Nanobody variants against a bacterial DUF5615 domain-containing protein

Target, a DUF5615 domain-containing protein: MKILFDQGTPVPLRLALSGHDVATAAELGWSRLSNGELIAAAETSGFECMITTDQNLKYQQNLTQRKVAIVVLLSASWPRIRAHCETVLAAVESTPAGGYREVPIGQASR

Starting nanobody: DVQLVESGGGLVQPGGSLRLSCAASGFTFSRAPMSWFRQAPGKEREFIGAINTSGDSTYYADSEKGRFTISRDNSKNTLYLQMNSLRPEDTAVYYCAALEFTGRRRGRFLEYWGQGTLVTVSS

A model of the two together, with the target as the first chain:
Amino acid sequence: MKILFDQGTPVPLRLALSGHDVATAAELGWSRLSNGELIAAAETSGFECMITTDQNLKYQQNLTQRKVAIVVLLSASWPRIRAHCETVLAAVESTPAGGYREVPIGQASR
Amino acid sequence: DVQLVESGGGLVQPGGSLRLSCAASGFTFSRAPMSWFRQAPGKEREFIGAINTSGDSTYYADSEKGRFTISRDNSKNTLYLQMNSLRPEDTAVYYCAALEFTGRRRGRFLEYWGQGTLVTVSS
């Protein structure tokens, strides 16, 4: 699966997604794009899923006609996300094209 | 041996037009989404727009809508940027970029960049 991380998504998460092609907005020169621009650029460039930590995305964007699956992590904290990488992986793999999924992120271990 | 070579830059008066080309070799051009970027002196590199593999779908950054058009000719392995109504603020080095998904490898894509072509808009 071709996966894009927005600027708010911790880069180390890509190691938990090793079965997929991951790019970050920074690697592509897309760091300054708004959410709507980023989704559109991702669709044009053939990305299948975008991972974001921006919980307001659904209030800002019309997602009903998008081709890119969107997975929202409900925390931007890498220690918390790191403790729940299996949940993130499952959400990415289970979200269909054009789907929208919010992933609750619990406490960091210990 | 991937090469992306931009050309067509130069000096142009405000309000003028310019067409940039990006000649590609060393990879399967028709399978690579393409993009244009620019970098003005003292500024960060700025995304202009992207085009899908077939060329039938494009996206433009909001700041460039209406003046710039991206196209590609897969038979000639060439990407184009048509720039109209040029302004002094468009003065920058313009870069093309290619994105190649590896498909079978863990977690990575390949990204190729050209050397850039200078566009100067000045009276």

All structures, and the effect of every mutation, come from computer predictions rather than measurements.

1. Problem: What does R104G, in the binder's CDR3 loop, do? Solution: The modelled interaction gets stronger. R104 has no stable partner, whereas G104 makes a backbone hydrogen bond to target D21, as binder T102 now does too. Binder F109 trades target L28 for K2 and D21, while binder D62 and F101 lose packing against target E37 and F47, respectively. Glycine's flexibility may let the loop settle around D21. R104G enters the working design.

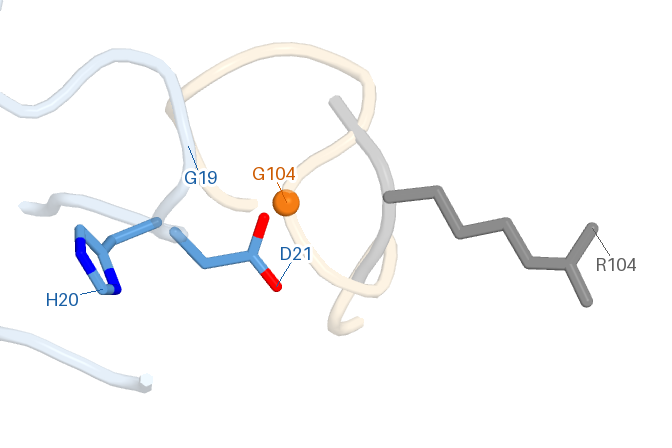
R104G near target G19, H20 and D21, with the old binder laid onto the new pose, the old side chain gray, the new residue orange and the target blue. The close-ups each come from a single predicted structure, whose polar contacts are dashed; the text counts only contacts that most of the models share.

2. Problem: How does the design fare with E111V in CDR3? Solution: The mutation strengthens the modelled interaction and is kept. E111 rests against target L28, while valine only grazes E27 and L28, so added contact does not explain the gain. Removing a negative charge near the acidic E27 may help.

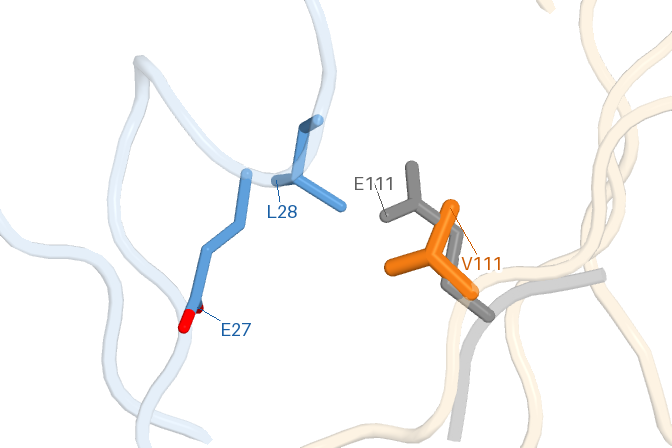
E111V beside target E27 and L28.

3. Problem: What follows from G104L in CDR3? Solution: The modelled interaction gets weaker, so G104 stays. Leucine loses the backbone hydrogen bond to target D21 and finds no lasting contact, and binder T102 also loses a hydrogen bond to D21. Since arginine likewise does worse than glycine, a large side chain probably hinders the loop shape that reaches D21.

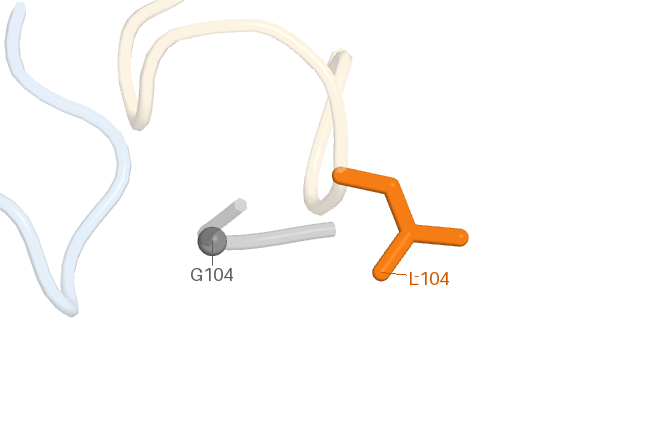
G104L, with the old binder laid onto the new pose and no target residue close enough to draw.

4. Problem: What is the effect of F109V in CDR3? Solution: The modelled interaction becomes much stronger. Like phenylalanine, valine lies against target D21, A23 and F47 and forms a backbone-to-backbone hydrogen bond with V22, but it exchanges packing against K2 for V22. Binder F101 regains target F47, while binder G107 loses its backbone bond to V22. A compact, β-branched side chain plausibly suits pairing with this target strand. F109V joins the working design.

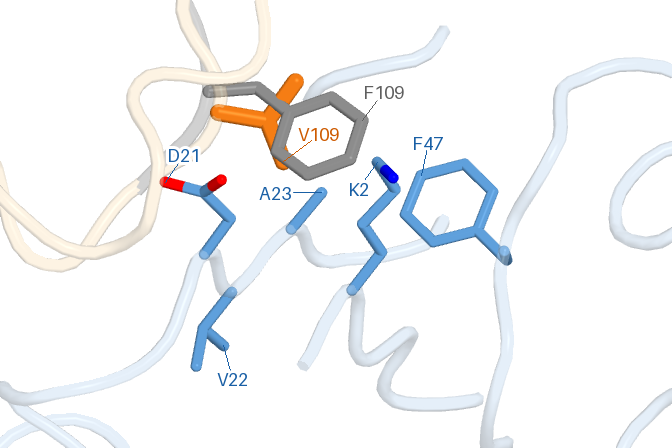
F109V among target K2, D21, V22, A23 and F47.

5. Problem: What happens with R108Y in CDR3? Solution: The modelled interaction is about the same, and R108 stays. Arginine and tyrosine both merely brush target R14, H20, D21 and V22, which suggests that neither the charge nor the ring contributes much.

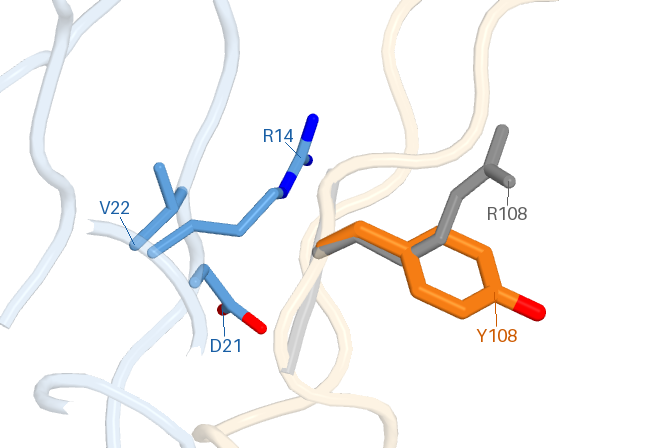
R108Y near target R14, D21 and V22.

6. Problem: What does R31E do in the binder's CDR1? Solution: It leaves the modelled interaction essentially unchanged and is not kept. Neither residue holds a consistent contact with the target, probably why reversing the charge matters so little.

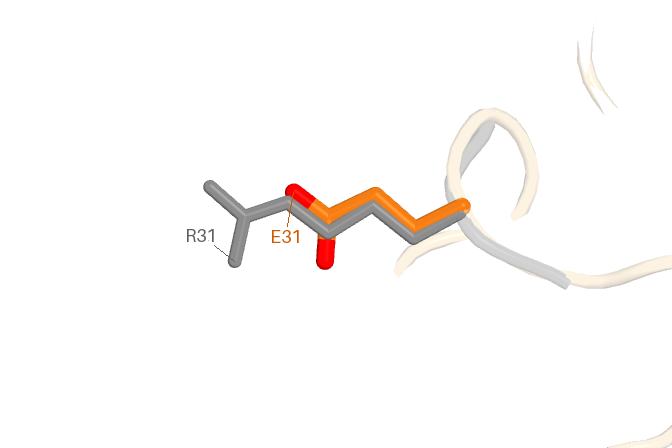
R31E, with no target residue close enough to draw.

7. Problem: How does the design respond to F101D in CDR3? Solution: The modelled interaction weakens. The ring lies against target K2, D21 and F47, whereas aspartate keeps only D21 and puts like charges together. Binder G107 gains a backbone bond to target V22, and binder V109 reaches target K2, but these apparently cannot offset the lost packing and possible repulsion. F101 stays.

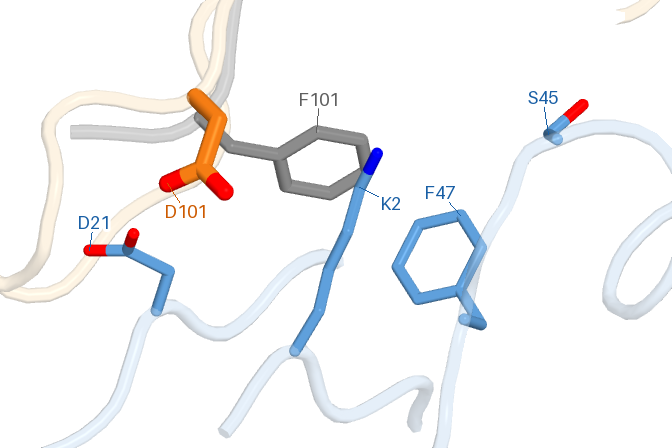
F101D with target K2, D21, S45 and F47.

8. Problem: What about F101G at the same position? Solution: Again the modelled interaction is weaker than in the working design, which keeps F101. Glycine gives up target K2 and F47 and scarcely reaches D21, although binder G107 and V109 make the same gains as with aspartate. Glycine is uncharged, so losing the ring seems enough to do harm.

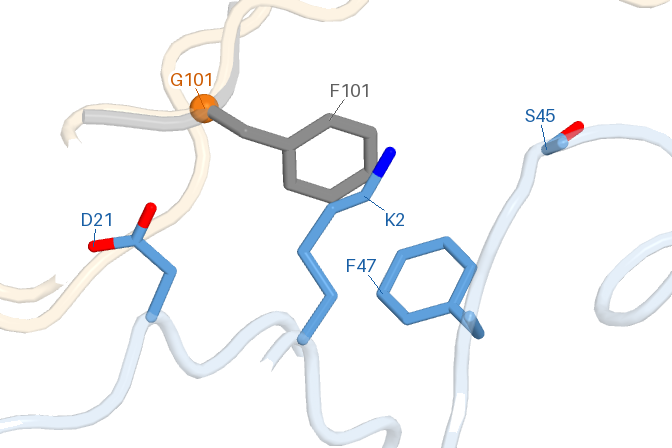
F101G with target K2, D21, S45 and F47.

9. Problem: What comes of R108S in CDR3? Solution: The modelled interaction holds about level. In place of arginine's glancing contacts, serine hydrogen-bonds to target R14, and binder G107 gains a backbone bond to target V22. The added bonds bring no evident benefit, and the mutation is not carried forward.

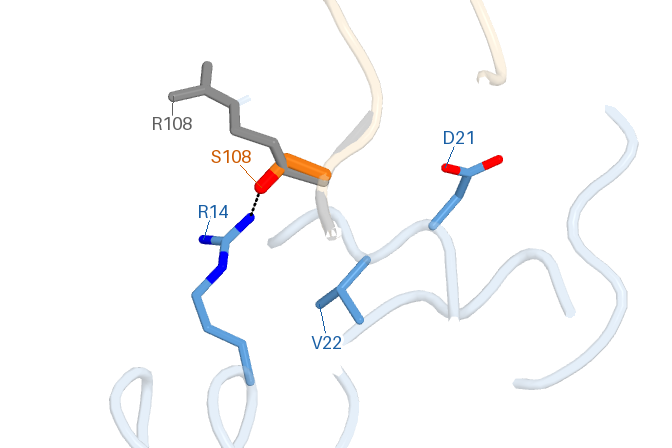
R108S near target R14, D21 and V22.

10. Problem: How does R108H in CDR3 compare with the working design? Solution: There is little change in the modelled interaction, so R108 remains. Histidine skims target R14, H20, D21 and V22 just as arginine does, consistent with a position at the margin of the interface.

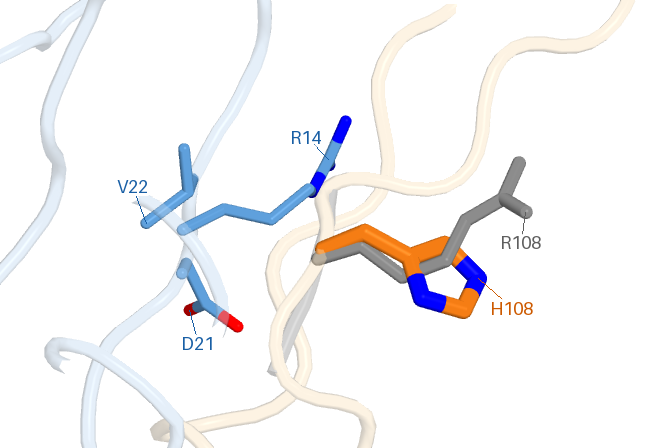
R108H near target R14, D21 and V22.

11. Problem: What is the effect of P33T in CDR1? Solution: The modelled interaction gets weaker, and P33 stays. Threonine keeps proline's packing against target S45 and adds a hydrogen bond to its backbone. Binder F47 also gains contact with target A41, and binder F101 with target G46. These gains do not explain the decline; proline's rigid ring may hold CDR1 in a useful shape.

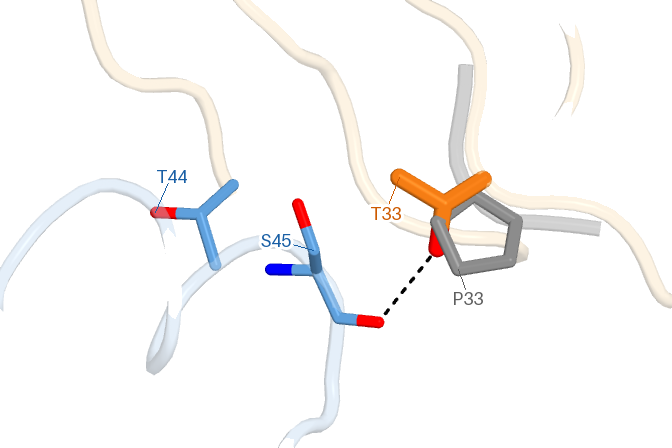
P33T beside target T44 and S45.

12. Problem: What does A50T do in the binder's CDR2? Solution: The modelled interaction stays much as it is. Alanine only just reaches target T44 and S45, while threonine sits against T44 and hydrogen-bonds to S45. There seems to be room beside this helix, but filling it brings no clear advantage, and A50 is retained.

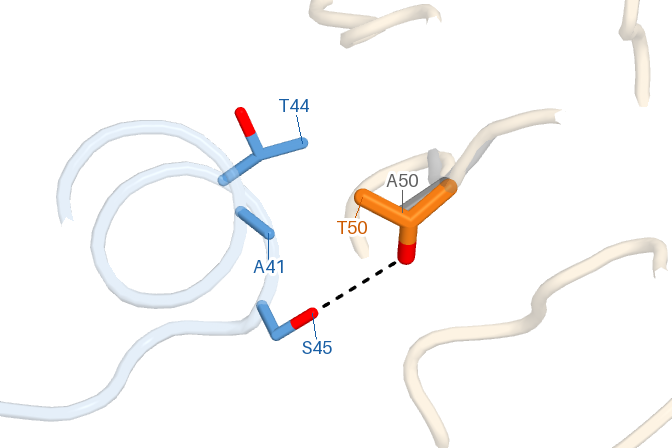
A50T with target A41, T44 and S45.

13. Problem: How does the design fare with V109W in CDR3? Solution: The modelled interaction becomes much weaker. Tryptophan still touches target A23 and F47, but loses valine's packing against D21 and V22 and the backbone bond to V22. Its bulk probably pushes the loop off the strand, in keeping with valine's advantage over phenylalanine. V109 stays.

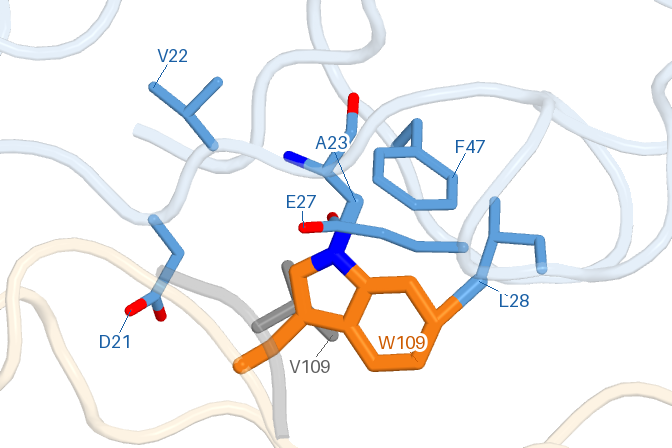
V109W among target D21, V22, A23, E27, L28 and F47.

14. Problem: What follows from F101Y in CDR3? Solution: The modelled interaction is about as strong as before, and F101 is kept. Tyrosine preserves the ring's contacts with target K2, D21 and F47 and adds a hydrogen bond to the backbone of target S45. Taken with the aspartate and glycine designs, this suggests that the ring is what counts.

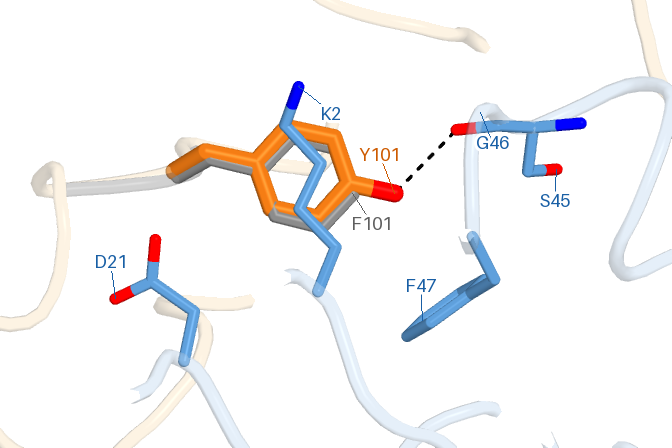
F101Y with target K2, D21, S45, G46 and F47.

15. Problem: What happens with R108M in CDR3? Solution: The modelled interaction hardly moves, and the working design is unaltered. Methionine makes the same faint contacts as arginine with target R14, H20, D21 and V22. Charged, aromatic, polar and hydrophobic side chains thus all fare alike here.

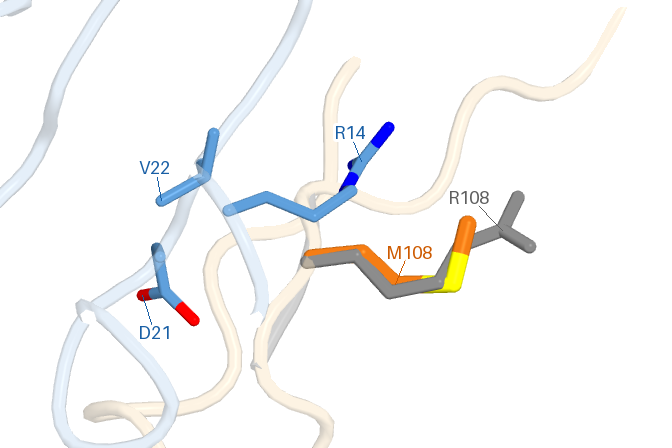
R108M near target R14, D21 and V22.

16. Problem: How does the design respond to T102L in CDR3? Solution: The modelled interaction remains similar, and T102 stays. Leucine loses threonine's side-chain hydrogen bond to target D21 but keeps the backbone one, while binder G107 gains a backbone bond to target V22. The hydroxyl may be dispensable, or the new bond may compensate for it.

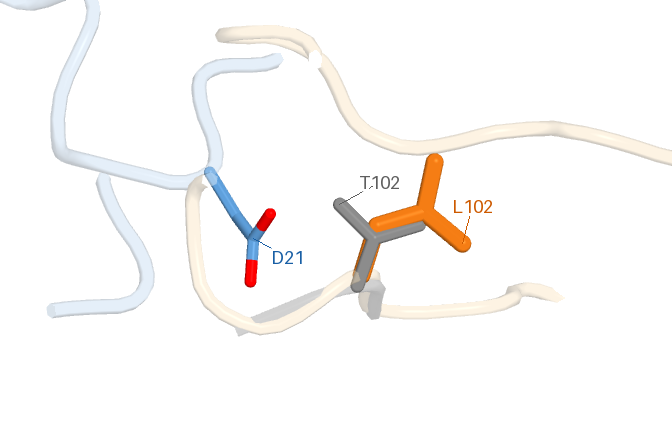
T102L beside target D21.

17. Problem: What comes of P33D in CDR1? Solution: The modelled interaction gets much weaker, so P33 remains. Aspartate touches target S45 as proline does, and binder F101 gains target G46, so the contacts leave the loss unexplained. As with threonine, proline's rigidity may be missed, and partly burying a charge could add a further cost.

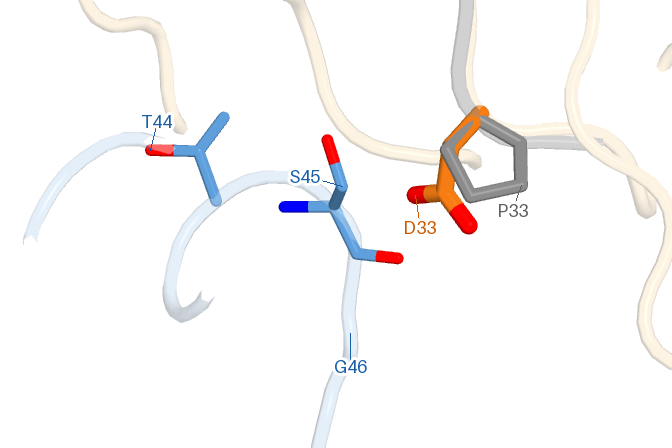
P33D with target T44, S45 and G46.

The best design overall carries R104G+E111V+F109V, and its modelled interaction is much stronger than that of the start, with a confidently predicted interface.

Its sequence: DVQLVESGGGLVQPGGSLRLSCAASGFTFSRAPMSWFRQAPGKEREFIGAINTSGDSTYYADSEKGRFTISRDNSKNTLYLQMNSLRPEDTAVYYCAALEFTGGRRGRVLVYWGQGTLVTVSS

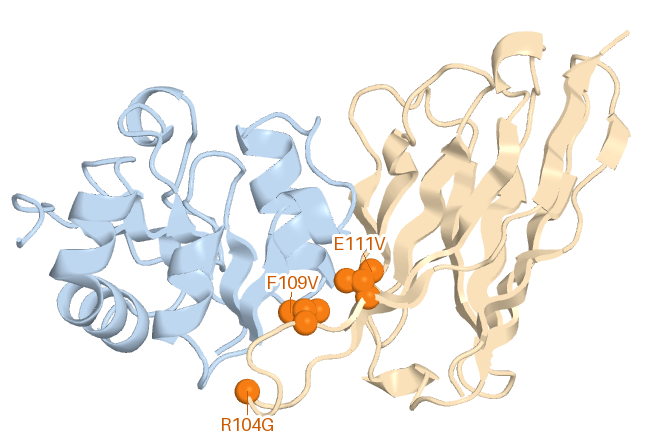
The whole final complex, with the target pale blue, the binder pale orange and the side chains that differ from the start as orange spheres.

The predictions favor a binder whose CDR3 lies closely along the target strand from D21 to A23. The backbone of binder residues 102 to 104 hydrogen-bonds to target D21, with glycine preferred at 104. Binder position 109 pairs with target V22 and does best with compact valine, while 101 needs an aromatic ring against target K2, D21 and F47. Valine is favored over glutamate at binder position 111, and proline is preferred at 33, beside target S45.

Other modelled contacts involve positions that are never varied, so their preferences are untested. Binder F37 and F47 cover target W30, binder Y59 lies along the target helix from E37 to T44, and binder L99 meets target L28 and F47. Binder D62 makes a backbone hydrogen bond to target E37, and binder E44 forms a salt bridge with target R32.

On the binder, the predictions disfavor bulk at 104 and 109, loss of the ring at 101, and threonine or especially aspartate at 33. They are largely indifferent to the mutations tried at 31, 50, 102 and 108, and an extra hydrogen bond alone is no sign of stronger predicted binding.